The target is a bacterial phosphoglycerate mutase.

Target sequence: MASLIFLTHPEVVIDPDRPVPEWPLNATGRARMERFAERLADRDVSAVYASTERKAMDGAAIVAERLGLSYDTDEALGENDRSSTGFIAPPEFWDVVREFFGNPHESIRGWERAIDAQTRIVNAVSRILREDETSGDIVVVSHGGVGCLLTAHLQKVEIGRESRPSHPGGGCFIRIDRDTFALTQDWRTIEDGFVS

Starting minibinder: MNKKEFMEELEKAIEEAAKKHEGDEEELEEMKEAVRERANEYFDRVAKSPEEEVDKEDMLRKIQMYYEMLEHAVENGSLDLLKDMLAFGEYD

The two are predicted to dock like this:
């Protein structure tokens, strides 16, 4: 049964002096993605997509190269738009994220509202499922925030009540049935791999 | 940095973050243990074995993240806040 593998990018270079979407994967994140690409080579993966953010493209490039595929980008696969604040340093960042998920119909600090980001990511993934003409697994490299919002939709729960990635630093994935748009595997780390 | 070195540095950070504690000692110990468990799990996932040397700068930055999470949770007296921060992680 072919599935869409929605994958969150792993560790990045954090640079407060650069726009967050321009941050690349760091050495740890690249190594983790390379190991996961080896696992994906044992599957029938036929398409790779990424957001237009550097970290997601870095991850997709690693996967695509190992599999002998190219990847497509889609801005709609991006993280919730945080351009109104740019980088927010810890611990303030976590308070703002908590507000974001806790108040989905409000723009927190000018950020894209959680409800709008949810609509966007659901529509983007749905479009890929509808329009991708290949028959194998699809890999989508995206982000933790929108990944949680997508999961809330798939689980039919309120934003903030969804299952969350189990590993700080990203590199987690869920699986979605290509035909039904149903969640078939909850969050796992790329190290734990696939349930047989 | 291997796992022994990572956990030793983490313990220093945990004790430093805990210095501002003014509340329930049982809750403080629960907070410390949550951080230890998550950090222990993290290292095991990024390294092939406890003896593997993982990039020191990446690991020290991760320890700084755990310090900031714990310090913030201690200042707010909130284990729930800590659990949320550990679930959010450092992202994006």
């Amino acid at each position: 049964m072919a599935s869409l593998i929605f994958l969150t990018h792993p560790e990045v270079v954090i640079d407060p002096d650069r726009p967050v979407p321009e941050w690349p994967l760091n050495a740890t994140g690249r190594a983790r993605m390379e190991r996961f690409a080896e696992r994906l080579a044992d599957r029938d993966v036929s398409a790779v997509y990424a957001s237009t953010e550097r970290k997601a493209m870095d991850g997709a490039a690693i996967v695509a190269e190992r599999l002998g595929l190219s990847y497509d980008t889609d801005e709609a696969l991006g993280e919730n738009d945080r351009s109104s604040t740019g980088f927010i340093a810890p611990p303030e960042f976590w308070d703002v994220v908590r507000e974001f998920f806790g108040n989905p119909h409000e723009s927190i600090r000018g950020w894209e509202r959680a409800i709008d980001a949810q609509t966007r990511i659901v529509n983007a993934v749905s479009r890929i499922l509808r329009e991708d003409e290949t028959s194998g697994d699809i890999v989508v490299v995206s982000h933790g925030g929108v990944g949680c919002l997508l999961t809330a939709h798939l689980q039919k729960v309120e934003i903030g009540r969804e299952s969350r990635p189990s590993h700080p630093g990203g590199g987690c994935f869920i699986r979605i049935d290509r035909d039904t748009f149903a969640l078939t595997q909850d969050w796992r780390t790329i190290e734990d791999g696939f349930v047989s | 940095m291997n796992k022994k070195e990572f956990m030793e540095e983490l313990e220093k950070a945990i004790e430093e973050a805990a210095k501002k504690h003014e509340g329930d000692e049982e809750e403080l110990e629960e907070m410390k243990e949550a951080v230890r468990e998550r950090a222990n799990e993290y290292f095991d996932r990024v390294a092939k074995s406890p003896e593997e040397e993982v990039d020191k700068e990446d690991m020290l930055r991760k320890i700084q993240m755990y310090y900031e999470m714990l310090e913030h949770a201690v200042e707010n007296g909130s284990l729930d806040l800590l659990k949320d921060m550990l679930a959010f992680g450092e992202y994006d």

All structures and effects on binding described here are computed predictions, not measurements.

## Step 1: Position 61

Binder arginine 61, which only grazes target Ile14, is mutated to glutamine. The result is likely a better binder than the starting design and becomes the reference. Gln61 rests against target Ile14 and hydrogen-bonds to the backbone of Val12, suggesting that a shorter, neutral amide suits this loop.

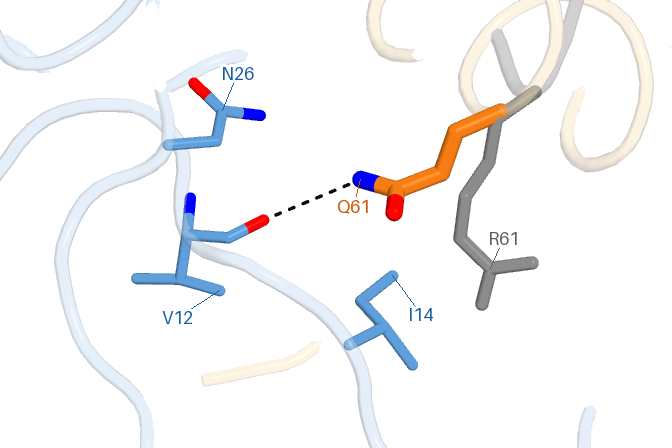
Arginine 61 (gray) to glutamine (orange), with target Val12, Ile14 and Asn26 (blue). The close-ups each come from a single predicted structure, whose polar contacts are dashed; the text goes by what most predictions agree on, which may be fewer bonds.

## Step 2: Position 88

Binder phenylalanine 88, lying against target Arg164 in the reference, changes to isoleucine. There is reason to expect stronger binding, and the mutation is kept. Ile88 meets target Trp94 and Val97, a hydrophobic surface that a compact, branched side chain may fit better.

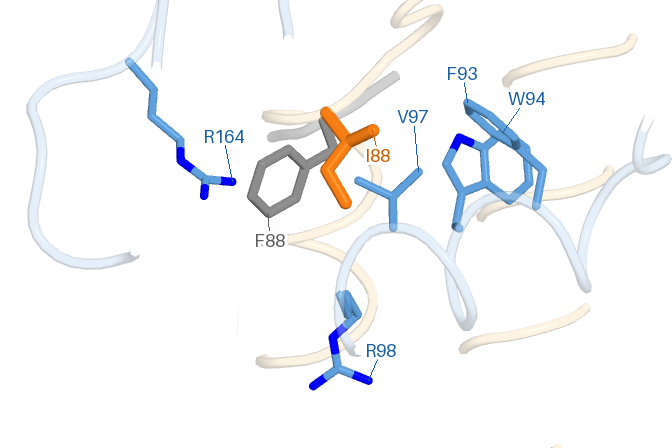
Phenylalanine 88 to isoleucine, with target Trp94, Val97 and Arg164.

## Step 3: Position 92

Binder aspartate 92 touches target Trp23 and Lys55, hydrogen-bonding to the latter through its backbone. Swap in serine and predicted binding matches the reference, which stands. The backbone bond survives, so the carboxylate seems dispensable.

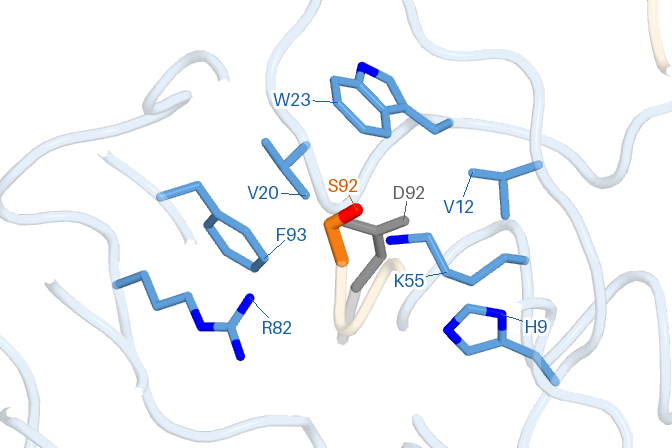
Aspartate 92 to serine, with target Trp23 and Lys55.

## Step 4: Positions 69, 85, 86 and 90

The binder takes methionine 69 to tyrosine, methionine 85 to tryptophan, leucine 86 to methionine and glutamate 90 to leucine. Both original methionines contact target Trp94, while Leu86 and Glu90 skim target Pro168 and Ile14, respectively. The computed call is much weaker binding, and the set is discarded. Tyr69, Trp85 and Leu90 all meet target Trp94, but binder Met65 and Glu68 lose it. Crowding is plausible, though no single mutation can be blamed.

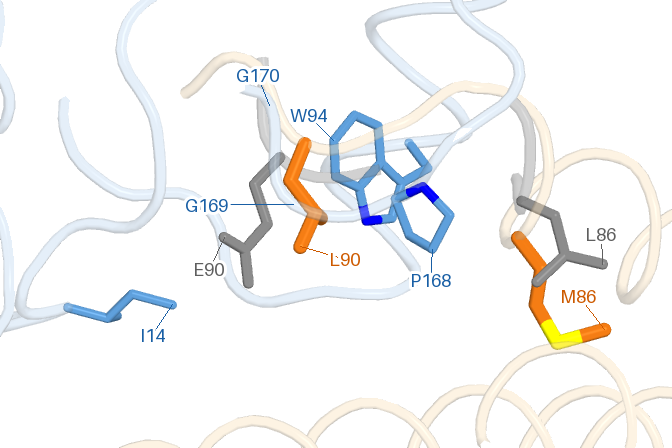
Glutamate 90 to leucine and leucine 86 to methionine, with target Ile14, Trp94 and Pro168.

## Step 5: Positions 55, 62, 84 and 91

The binder mutations are aspartate 55 to glutamate, lysine 62 to arginine, aspartate 84 to glycine and tyrosine 91 to lysine. Asp55 touches target Ala27, Lys62 brushes target Glu11, Asp84 pairs with target Arg98, and Tyr91 contacts target Arg82, Val97 and Phe101. As modeled, the set severely impairs binding and is dropped. Positions 55 and 62 keep their contacts, but Gly84 forfeits the salt bridge and Lys91 brings positive charge near target Arg82. Either could contribute.

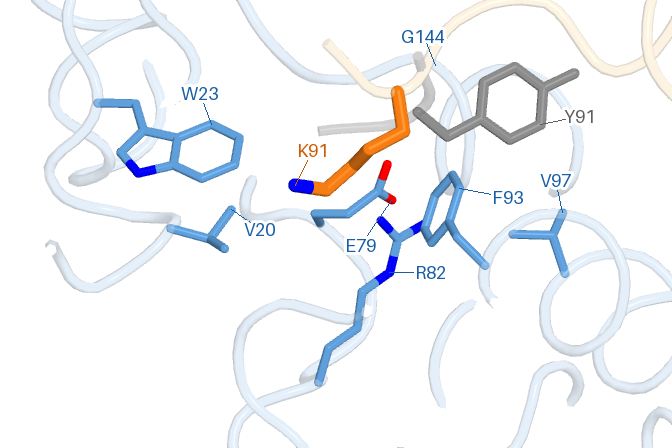
Tyrosine 91 to lysine, with target Arg82, Phe93 and Val97.

## Step 6: Position 45

Binder arginine 45, which contacts target His167, Thr189 and Glu191 and forms a salt bridge with Asp192, becomes serine. The prediction is neutral for binding, so arginine stays. Ser45 hydrogen-bonds to target His167, perhaps offsetting the lost contacts.

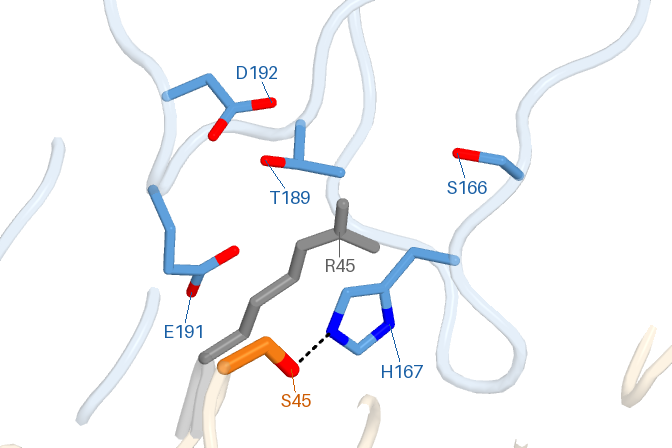
Arginine 45 to serine, with target His167, Thr189, Glu191 and Asp192.

## Step 7: Positions 58, 81, 86 and 87

The binder receives aspartate 58 to valine, leucine 81 to valine, leucine 86 to alanine and alanine 87 to isoleucine. Asp58 hydrogen-bonds to target Asn26, Ala27 and Thr28, Leu81 leans on target Arg98, and the other two hardly reach the target. This is likely a far poorer binder, and the reference holds. Although Ile87 gains hydrophobic contacts, Val58 cannot make the aspartate's hydrogen bonds, and binder Gln61 also disengages. These polar losses may explain the decline, but the mutations are not tested separately.

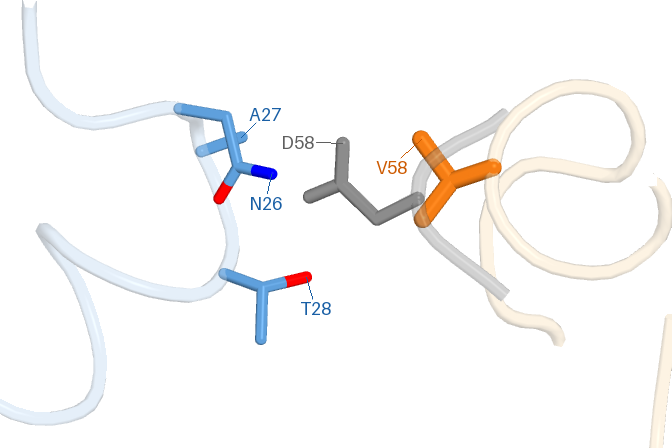
Aspartate 58 to valine, with target Asn26, Ala27 and Thr28.

## Step 8: Position 90

Binder glutamate 90, in faint contact with target Ile14, shortens to aspartate. Binding is expected to be neither stronger nor weaker, and glutamate remains. Asp90 forms a backbone-to-backbone hydrogen bond with target Pro168, apparently with little net benefit.

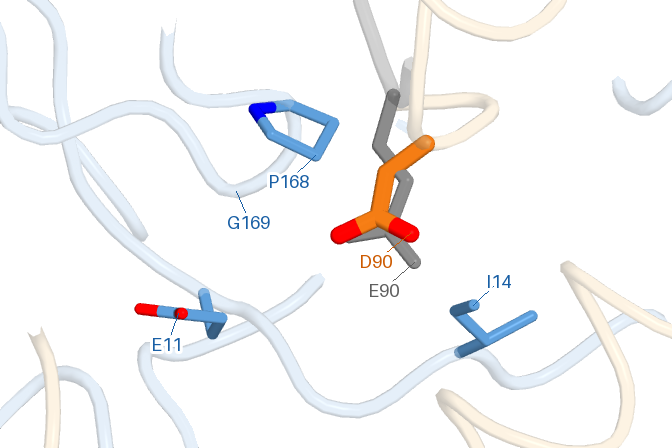
Glutamate 90 to aspartate, with target Ile14 and Pro168.

## Step 9: Position 59

Binder methionine 59 only brushes target Thr28. With glutamine swapped in, the design ends up a weaker binder in the prediction and is set aside. Gln59 has no persistent target contact, while binder Tyr42 loses target Glu11 and binder Tyr91 loses target Arg82. The local contacts do not explain this; methionine may support the binder's own fold.

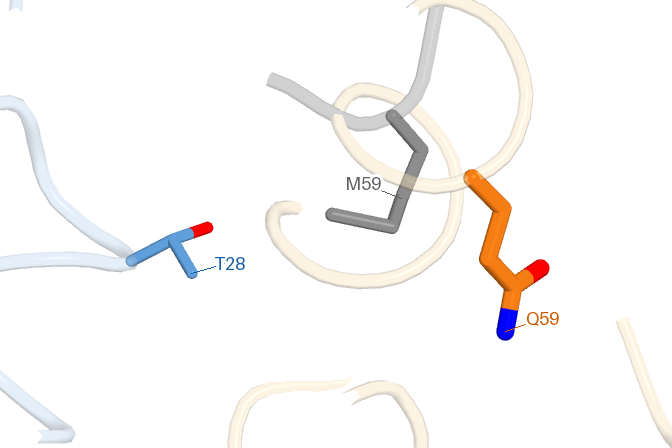
Methionine 59 to glutamine, with target Thr28.

## Step 10: Position 68

Binder glutamate 68, resting on target Pro90 and Trp94, becomes aspartate. Computed binding is unchanged, as is the reference. Asp68 retains both contacts, so the extra methylene seems unnecessary.

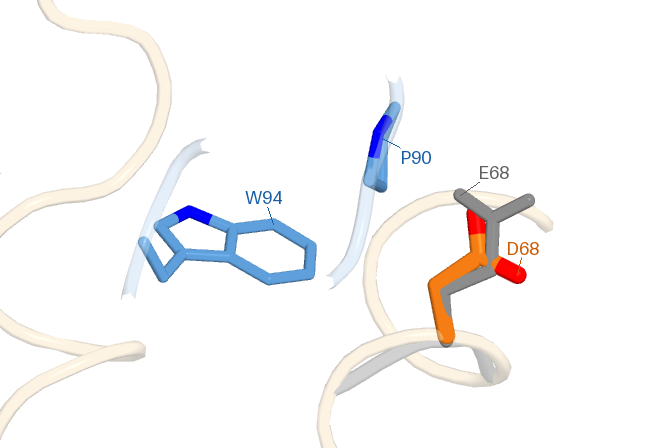
Glutamate 68 to aspartate, with target Pro90 and Trp94.

## Step 11: Positions 42, 54, 81 and 84

The binder takes tyrosine 42 to leucine, valine 54 to isoleucine, leucine 81 to arginine and aspartate 84 to glutamate. Tyr42 hydrogen-bonds to target Glu11 and touches His167, Val54 skims target Thr28, and Leu81 and Asp84 both meet target Arg98. In the model, binding appears greatly impaired, and none is retained. Leu42 loses target Glu11, while Glu84 preserves its salt bridge. Arg81 pairs with target Asp95 but also approaches Arg98, making repulsion one possible cause.

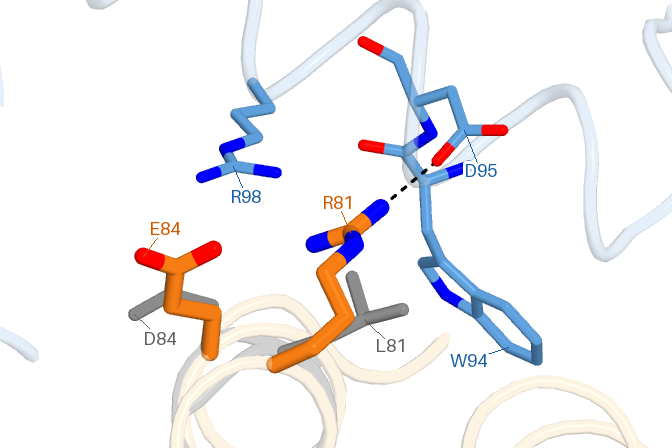
Leucine 81 to arginine and aspartate 84 to glutamate, with target Trp94, Asp95 and Arg98.

## Step 12: Positions 48, 64, 91 and 92

The binder mutations are lysine 48 to glutamate, glutamine 64 to tyrosine, tyrosine 91 to proline and aspartate 92 to serine. Lys48 and Gln64 lack stable target contacts; Tyr91 meets target Arg82, Val97 and Phe101, and Asp92 meets target Trp23 and Lys55. The combination is a predicted winner for binding and becomes the reference. Glu48 reaches target Arg35, Tyr64 stays off the interface, and Pro91 nestles against target Trp23, Phe87, Pro90 and Phe93. Proline may stiffen the binder's tail against these rings. Ser92 alone is neutral in step 3, but credit cannot be assigned within the set.

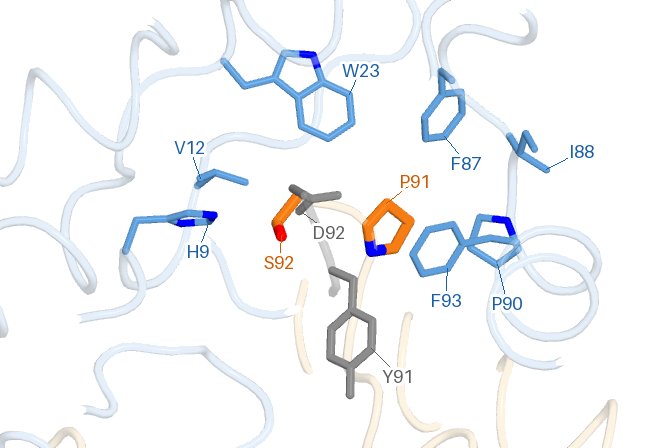
Tyrosine 91 to proline and aspartate 92 to serine, with the old binder overlaid on the new pose beside target Trp23, Phe87, Pro90 and Phe93.

## Step 13: Position 42

Binder tyrosine 42, still contacting target Glu11 and His167, is trimmed to alanine. Binding is likely on par with the reference, which keeps tyrosine. Ala42 scarcely reaches target His167, but binder Arg38 and Glu52 gain polar contacts that may compensate. Losing the tyrosine's contacts therefore seems insufficient to explain steps 9 and 11.

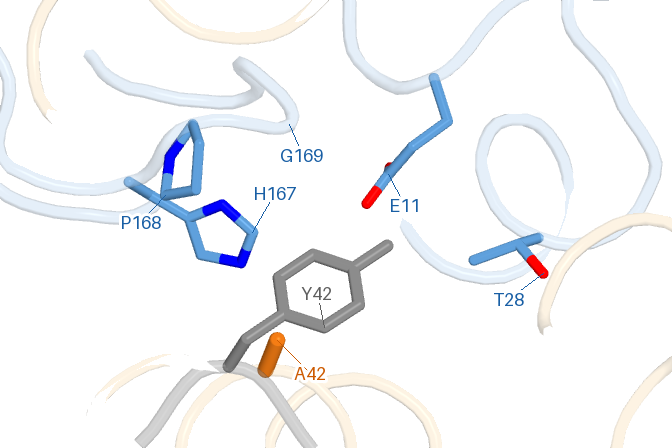
Tyrosine 42 to alanine, with target Glu11 and His167.

## Step 14: Position 84

Binder aspartate 84, salt-bridged to target Arg98, changes to glutamate, this time alone. No shift in binding is expected, and aspartate stays. The bridge persists, suggesting that either acid serves and that the decline in step 11 involves the other mutations.

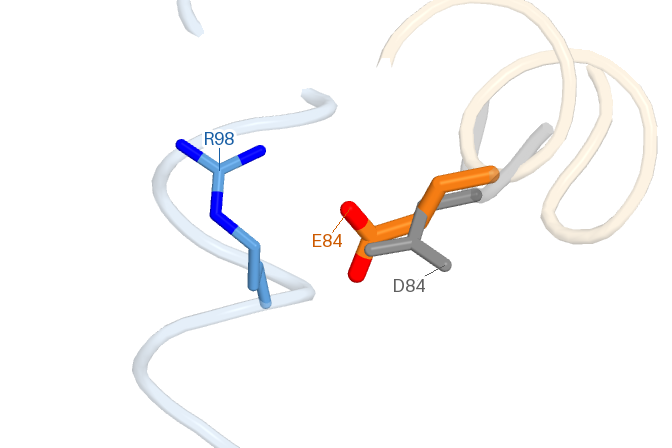
Aspartate 84 to glutamate, with target Arg98.

## Step 15: Position 46

Binder valine 46 sits against target Thr28 and Arg32, with a backbone hydrogen bond to Arg35. Swap in aspartate and the design is predicted to bind far more weakly, so valine stays. Asp46 gains a salt bridge with target Arg32 but lies near Glu11. Repulsion and the cost of stripping water from a carboxylate probably outweigh the new pairing.

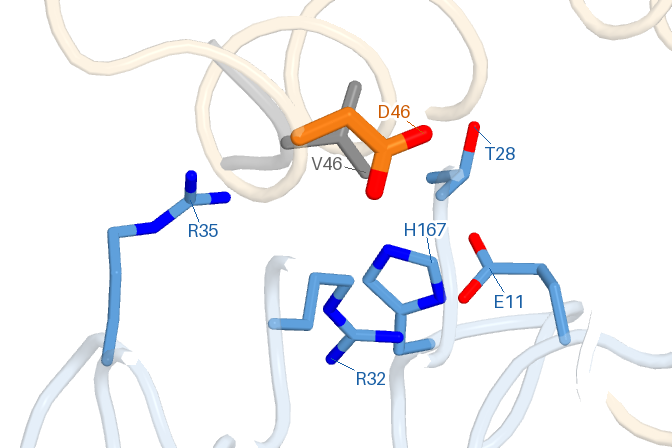
Valine 46 to aspartate, with target Glu11, Thr28, Arg32 and Arg35.

## The resulting design

The best design, from step 12, carries Glu48, Gln61, Tyr64, Ile88, Pro91 and Ser92. Its interface is modeled with confidence, and its predicted binding far exceeds that of the starting design.

Final sequence: MNKKEFMEELEKAIEEAAKKHEGDEEELEEMKEAVRERANEYFDRVAESPEEEVDKEDMLQKIYMYYEMLEHAVENGSLDLLKDMLAIGEPS

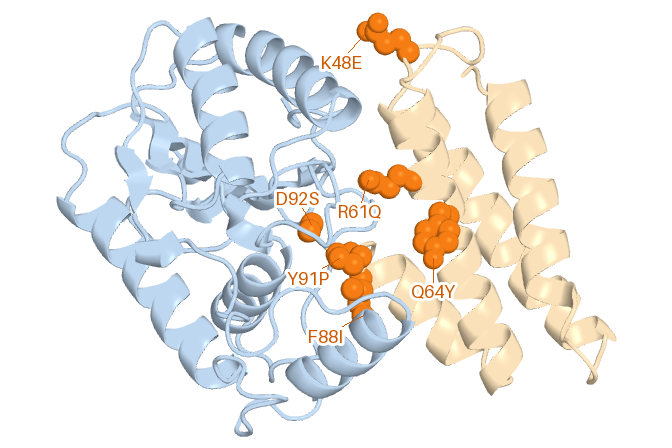
The final complex, with the target pale blue, the binder pale orange and side chains that differ from the start as orange spheres.

The predictions favor moderately sized hydrophobic side chains around target Trp94 and Val97, supplied by binder Met65, Met69, Met85 and Ile88. They also favor a neutral amide at binder position 61 for the backbone of target Val12 and Ile14, and nonpolar valine at position 46. Binder Met59 is worth preserving despite its minimal contact.

Evidence from combined mutations is less certain, but supports binder Asp58 against target Asn26 to Thr28, an acid at position 84 opposite target Arg98, and proline at position 91 by the target's aromatic rings. Binder positions 42, 45, 68, 90 and 92 tolerate the single substitutions tried. The predictions argue against an acid at position 46 near target Glu11 and, more tentatively, against several bulky residues around target Trp94 or positive charges beside target Arg82 and Arg98.